Side-chain swaps in a minibinder against a Myxococcales kinase

The target is a serine/threonine protein kinase from a Myxococcales bacterium, possibly just one domain of it.

Target sequence: MKNSLFALAVTVTAALSALQGCASVAKLDTPSGFATVPHDDTFAYRSLSAKGVVLATRTEKNDLRGNTDFWSESIDLKLTRAGYTKQADKEVTTARGLKGRQLRYAVERRGREHRYWVTVFLKDDRVVLVEAAGDSEHFGAAEATVERSIATLRVD

The site lies mostly on strands and loops. It includes the target's nonpolar A35, P38, L48 and V54, aromatic Y84 and Y116, and basic K51, R109, R110 and R112.

The starting binder, a helical 68-residue minibinder: NDEEEDEKLYKKLYKKLSKLGEEEALKEFIKVLEKLKSKSRRKAAFKAIAAYLDKKGIDTEMAYEILF

Here is the predicted structure of the unmutated complex.
């Protein structure tokens, strides 16, 4: 059983990620103040800052052959139904010219506001997702650095 | 007994991290994490860094969900 793109924001704890071969490597330049975390079955790249901000990448097969808008709108519907508040929706282009759509949210957890960004790219037959999160204060302070790191995405 | 070893790791690591500033604590956490092979041990280590950051006023609830 494979992780669904529809469950990305709420299933970062999913355990069934090591079953398929040919996963692409999706990497970022690790920004200043972040340290790379060892790989796991779900995420090809992860890093964590000293202020608790996280960056992570993963890829999924595009079995439905959806375009960027299809996947971004499906993710947005799922997140807004889960109580996330959309704050921005913007086009991004990586240094290598890959175009993607970045969805930015706020969500409350135990009375504290958090930021969550998901950036959706298509490459070949794969959906590439870049996730970033942290409490609003520390994410806000790292926002420009996070943006620059996401723009360094390399797939393969 | 896996639960006991996980708790032991959590307590030992948290105590060590609590003596360090944020950047040094992050580096020590990564060093320890790289040596751990089991998922439950890694989760215990993540709980330790999360508890450390929480004491510093940094809320890691969302970041923890992504990391696990």
């Amino acid at each position: 059983m494979k992780n669904s793109l529809f469950a990305l924001a709420v299933t970062v704890t999913a355990a069934l990620s090591a079953l398929q071969g040919c996963a692409s490597v999706a990497k970022l330049d690790t920004p200043s103040g972040f340290a790379t975390v060892p790989h796991d079955d779900t995420f090809a790249y992860r890093s964590l800052s000293a202020k608790g901000v996280v960056l992570a990448t993963r890829t999924e097969k595009n079995d439905l052959r959806g375009n960027t808008d299809f996947w971004s709108e499906s993710i947005d519907l799922k997140l807004t139904r889960a109580g996330y508040t959309k704050q921005a929706d913007k086009e991004v282009t990586t240094a290598r010219g890959l175009k993607g759509r970045q969805l930015r949210y706020a969500v409350e957890r135990r009375g504290r506001e958090h930021r969550y960004w998901v950036t959706v790219f298509l490459k070949d037959d794969r959906v590439v997702l870049v996730e970033a999160a942290g409490d609003s204060e520390h994410f806000g302070a790292a926002e420009a650095t996070v943006e620059r790191s996401i723009a360094t995405l390399r797939v393969d | 007994n896996d639960e006991e070893e996980d708790e032991k790791l959590y307590k030992k690591l948290y105590k060590k991290l609590s003596k360090l500033g944020e950047e040094e604590a992050l580096k020590e956490f990564i060093k320890v994490l790289e040596k751990l092979k089991s998922k439950s041990r890694r989760k215990a280590a993540f709980k330790a860094i999360a508890a450390y950051l929480d004491k510093k006023g940094i809320d890691t609830e969302m970041a923890y969900e992504i990391l696990f």

All structures and binding outcomes here are computed, and none has been checked by experiment. Each variant is built on the best design so far, the incumbent, and compared with it. Swaps are always in the binder.

Q: Loop residue I58 rests against the target's K51 and H138. Is I58Q worth pursuing for binding?

A: No, it is predicted to bind far worse. No reliable binding arrangement emerges, so new contacts are unknown. The position probably needs a nonpolar side chain.

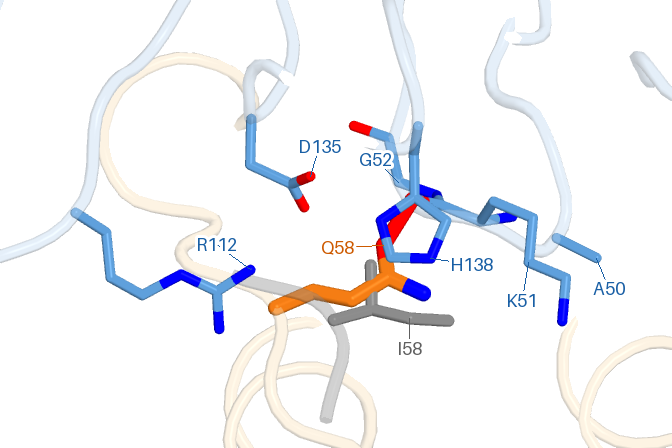
I58Q near target K51 and H138, with the old side chain gray, the new one orange and target residues blue. Here and below, any dashes link polar atoms that lie close in one sampled model; a bond that most other predictions lack is treated as absent in the text.

Q: The binder's S18 and K27 make no lasting target contact, while R42 in helix 3 hydrogen-bonds to the backbone of target H39. How does binding shift, if at all, with S18K/K27Q/R42K?

A: Predicted binding shifts upward, and this becomes the incumbent. K18 stays clear of the target, Q27 grazes its A35, and K42 lies against its P38. Binder L26 also reaches target F34, and binder D54 gains a salt bridge to target R112. No single swap can take the credit.

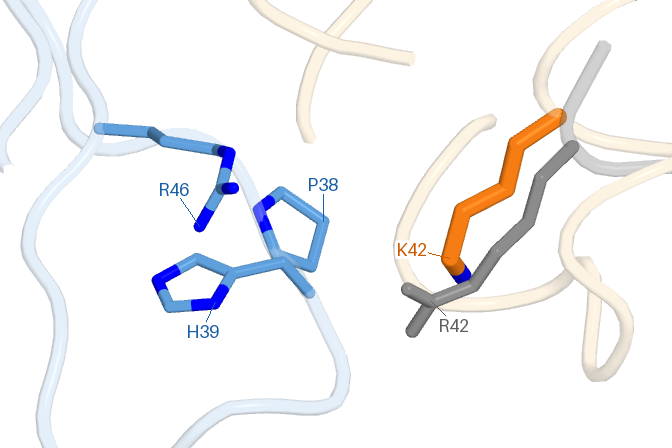
R42K beside target P38, H39 and R46.

Q: L26 in helix 2 covers target F34, A35 and L48 through A50. Loop residue D59 forms salt bridges with target R110 and R112 and hydrogen bonds with H114 and D135. Does L26N/D59N raise, lower or preserve binding?

A: It lowers predicted binding sharply, leaving no dependable placement. Either a polar group on the nonpolar patch or the lost charge beside the arginines could be responsible.

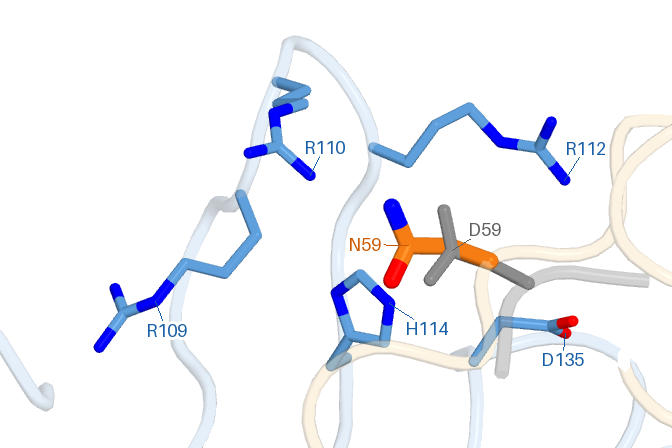
D59N among target R110, R112, H114 and D135.

Q: Binder L26 and I58 sit as described, and L67 in helix 4 touches target V37, R46, L48 and V54. Before I order L26D/I58V/L67Y, does it hurt binding?

A: Yes, modelled binding suffers badly, and the complex is uncertain. A charge on the patch under L26 is a plausible cause, though three contact residues change together.

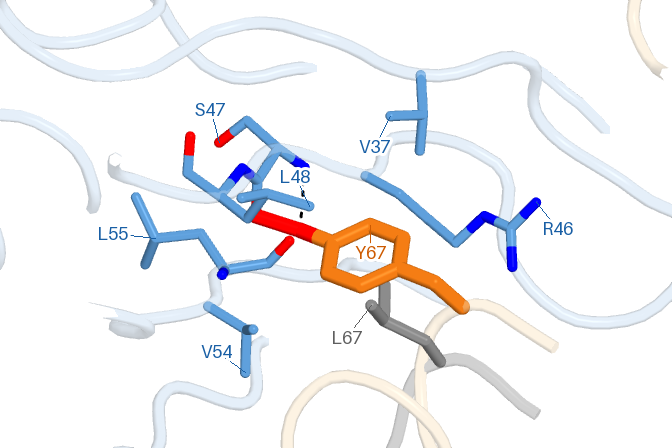
L67Y near target V37, R46, L48 and V54.

Q: D54 in helix 3 pairs with target R112. Is D54E worth pursuing?

A: Yes, it is predicted to bind better and is carried forward. E54 pairs with target R110 instead, and binder K42 gains a salt bridge to target D40, although a few packing contacts lapse. The longer side chain may present the same charge at a more comfortable distance.

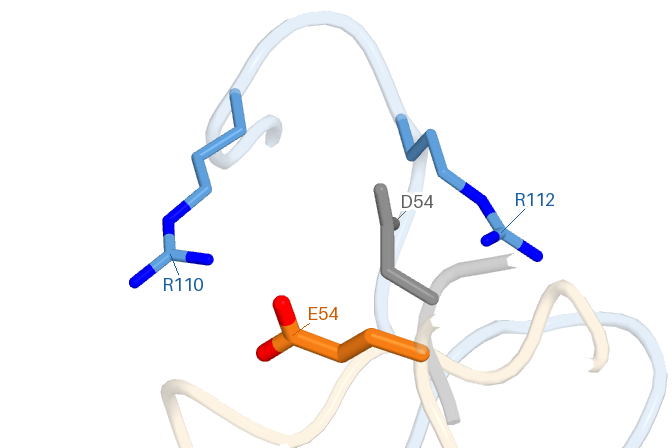
D54E with target R110 and R112.

Q: F46 in helix 3 brushes target L48, and E65 in helix 4 pairs with target R109. Can you tell me how binding shifts with F46Y/E65D?

A: It shifts far downward in the prediction, with no trustworthy arrangement to inspect. The shorter acid may fall short of the arginine, or the added hydroxyl may disturb packing.

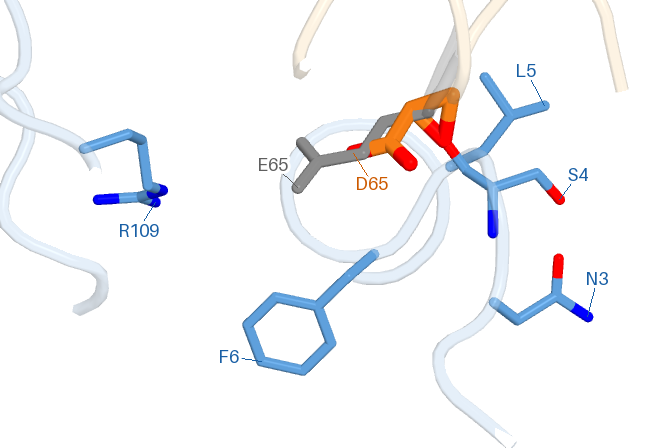
E65D with target R109 and N3 through F6.

Q: In helix 4, A63 and L67 both touch target V54, and L67 also meets target V37, R46 and L48. Does A63T/L67F raise, lower or preserve binding?

A: It greatly lowers computed binding, and the binder cannot be placed with confidence. Both replacements are bulkier, so crowding around target V54 is a reasonable guess.

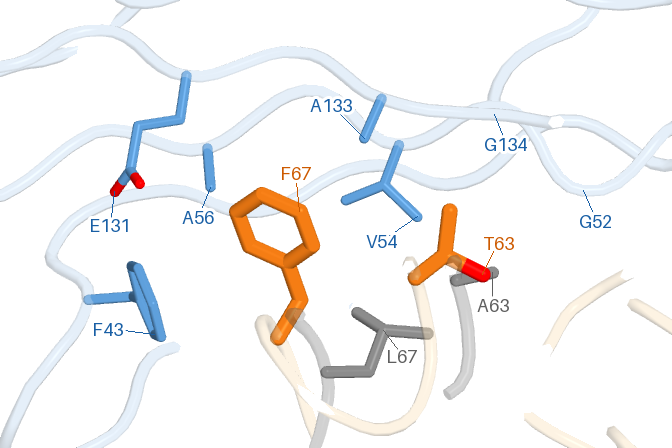
A63T and L67F near target F43, V54 and A133.

Q: I30 in helix 2 contacts target A35, V37 and P38. The backbone of loop residue G57 hydrogen-bonds to target R112, and E61 in helix 4 pairs with target R109 and R110. Before I order I30L/G57D/E61D, does it hurt binding?

A: Yes, predicted binding suffers heavily. D61 keeps both salt bridges, and D57 adds one to target R112 but sits near the like-charged target E137. Binder L30 and L33 lose target P38. Repulsion, poorer packing or the loss of glycine's flexibility could outweigh the added bridge.

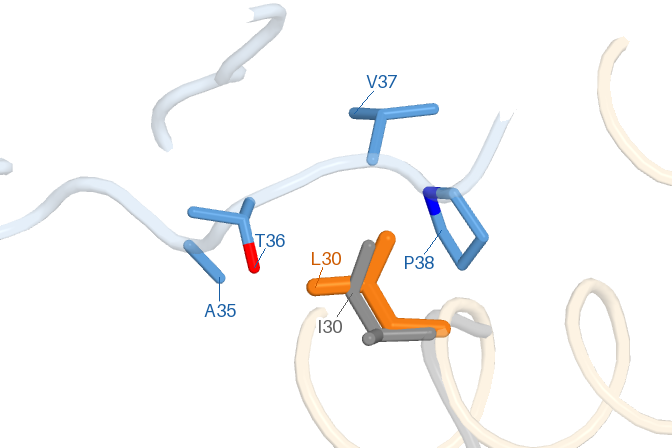
I30L beside target A35, V37 and P38.

Q: In helix 2, E22 pairs with target K51 and L33 leans on target P38, while binder L67 occupies the patch around target V54. Is E22L/L33D/L67Y worth pursuing?

A: No, it is expected to bind far worse and yields no credible complex. The swaps remove a charge partner, put an acid at a nonpolar contact and enlarge residue 67, any of which might matter.

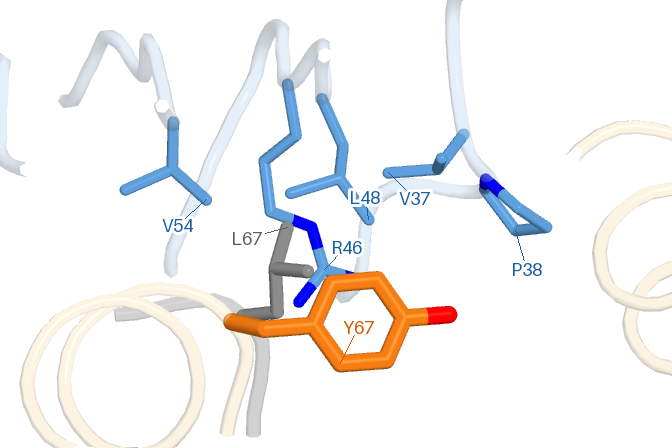
L67Y with target V37, P38, R46, L48 and V54.

Q: L9 in helix 1 has no consistent target contact, and E23 in helix 2 only skims target G33 and A50. How does binding shift, if at all, with L9V/E23W?

A: Modelled binding shifts upward, and both swaps join the incumbent. W23 settles against target G33 and F34, while V9 stays off the interface. A broad ring lying over glycine is an appealing explanation, but neither swap is tested alone.

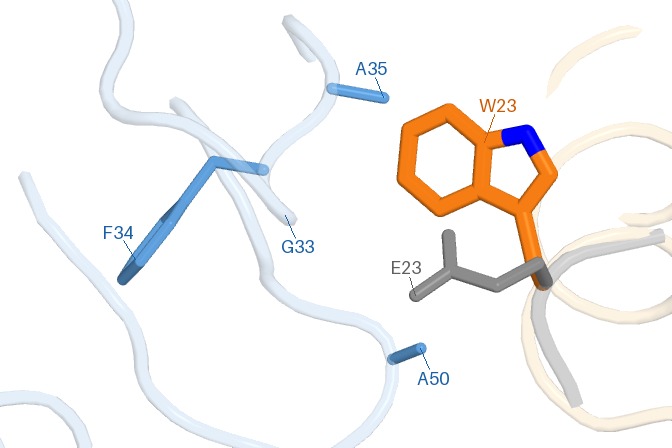
E23W near target G33, F34 and A50.

Q: Binder V9 and W23 sit as just described, and M62 in helix 4 nestles among target Y84, H114, Y116 and A133. Does V9L/W23E/M62E raise, lower or preserve binding?

A: It lowers predicted binding steeply. The tryptophan contacts vanish. E62 hydrogen-bonds to target Y84 and pairs with R109 but leaves Y116 and A133. Two swaps merely undo the previous, more modest gain, which suggests that a charge also suits this aromatic pocket poorly.

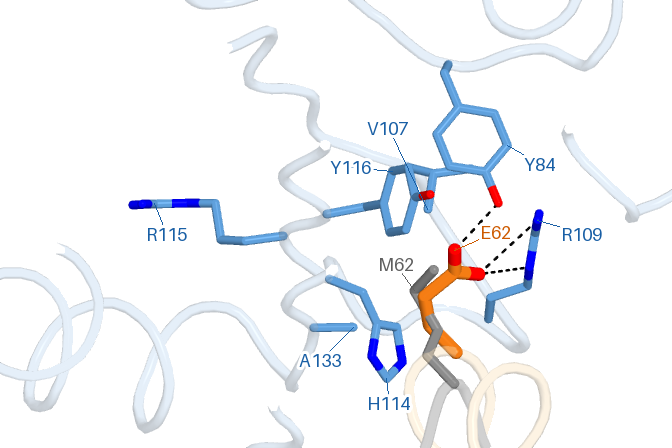
M62E among target Y84, R109, H114 and Y116.

Q: Binder A63 sets its methyl group against target V54. Before I order A63G, does it hurt binding?

A: Yes, computed binding suffers greatly. G63 hardly reaches that valine, and salt bridges from binder K42 to target D40 and binder E61 to target R109 disappear. Glycine probably leaves a gap and may loosen helix 4.

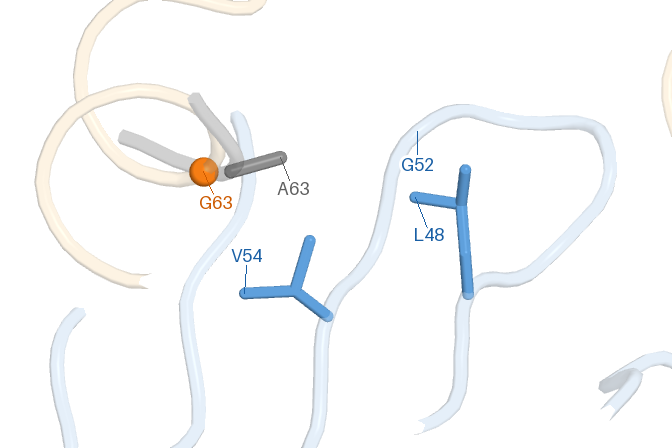
A63G near target L48, G52 and V54.

Q: Binder L67 now lies against target R46 and V54. Is L67D worth pursuing?

A: No, it is predicted to bind far worse. D67 holds no stable contact, the binder shifts position, and its A63 leaves target V54. The leucine likely anchors this end of the helix through nonpolar packing that an acid cannot supply.

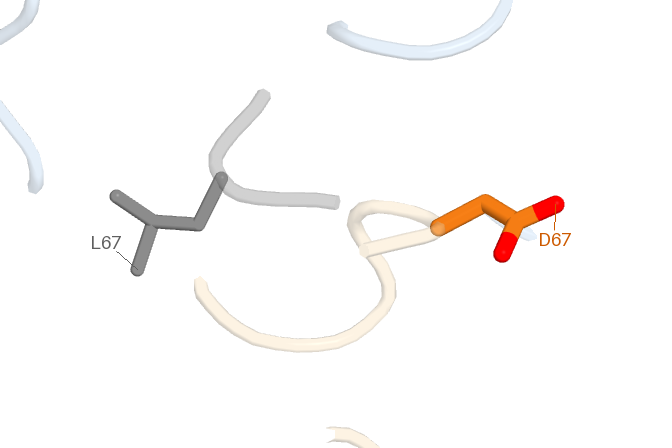
L67D, with the old binder overlaid on the new placement and no target residue close enough to draw.

Q: Binder E22 forms a salt bridge with target K51, and binder I58 touches that lysine and target H138. Can you tell me how binding shifts with E22W/I58S?

A: Predicted binding shifts far downward. W22 lies against target A50 and K51 without the salt bridge, and S58 hydrogen-bonds to target H138 and the K51 backbone. These contacts apparently cannot replace the lost charge pair and isoleucine bulk.

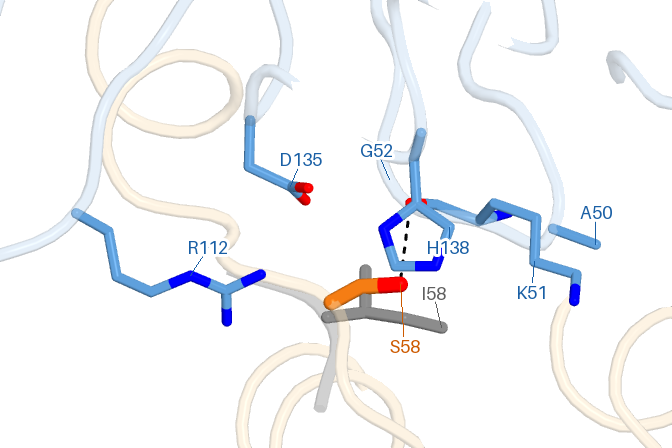
I58S beside target K51 and H138.

Q: Binder L26 covers target A35 and L48 through A50, I30 touches target P38, and I58 meets target K51 and H138. Does L26Y/I30A/I58E raise, lower or preserve binding?

A: It lowers expected binding drastically, with no convincing docked structure. One aliphatic contact is enlarged, one trimmed and one charged, so the cause cannot be singled out.

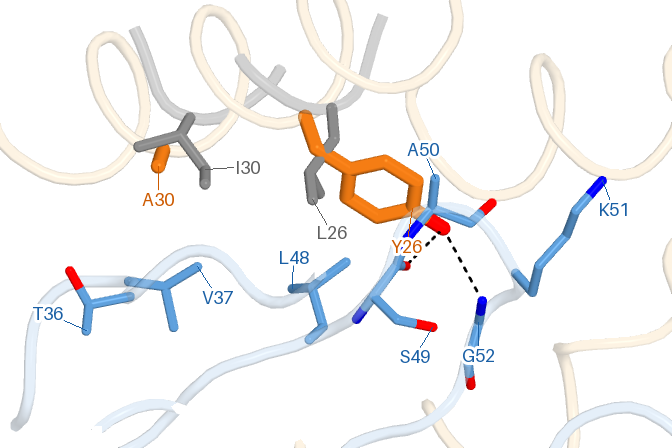
L26Y and I30A near target V37, L48, S49 and A50.

Q: I66 in helix 4 contacts target V54, Y116 and E131. Before I order I66R, does it hurt binding?

A: No, it is predicted to be essentially neutral, and the incumbent stays. R66 keeps target Y116 and hydrogen-bonds to Y84, but approaches the target's like-charged R58. Gains and losses, here and elsewhere, may roughly cancel.

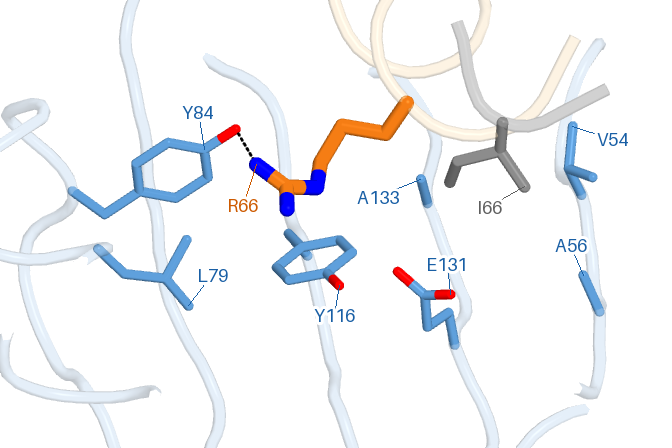
I66R among target V54, Y84, Y116 and E131.

The best design overall carries L9V/S18K/E23W/K27Q/R42K/D54E. It is predicted to bind far better than the start, with a confidently modelled interface.

Final sequence: NDEEEDEKVYKKLYKKLKKLGEWEALQEFIKVLEKLKSKSRKKAAFKAIAAYLEKKGIDTEMAYEILF

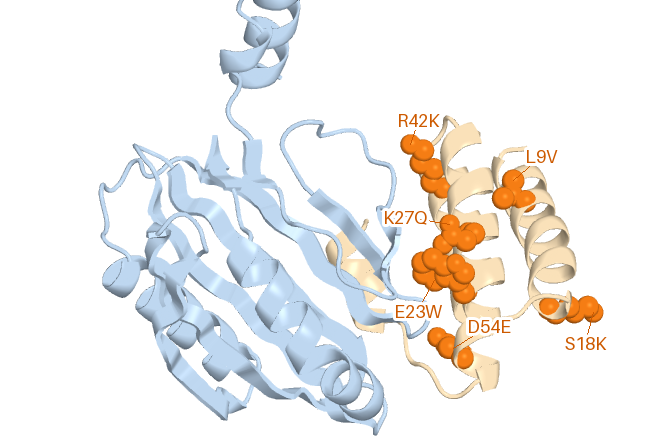
The final complex, with the target pale blue, the binder pale orange and side chains that differ from the start as orange spheres.

The predictions favor a binder with closely fitted nonpolar contacts. On helix 2, that means W23 over target G33 and F34, L26 on the patch around target L48, and I30 and L33 at target P38. Binder I58 should stay bulky and nonpolar against target K51 and H138. Helix 4 does best with M62 among the target's aromatic residues and with small A63 and aliphatic L67 at target V54, while position 66 tolerates arginine. Single swaps support positions 58, 63 and 67 most directly.

Around these contacts, the predictions favor acids facing the target's basic residues: binder E22 for K51, and binder E54, D59, E61 and E65 for R109 and R110, with glutamate preferred over aspartate at 54. They argue against glycine at 63, added bulk at 63 and 67 together, and trading core nonpolar contacts for polar ones, even when a new hydrogen bond or salt bridge appears.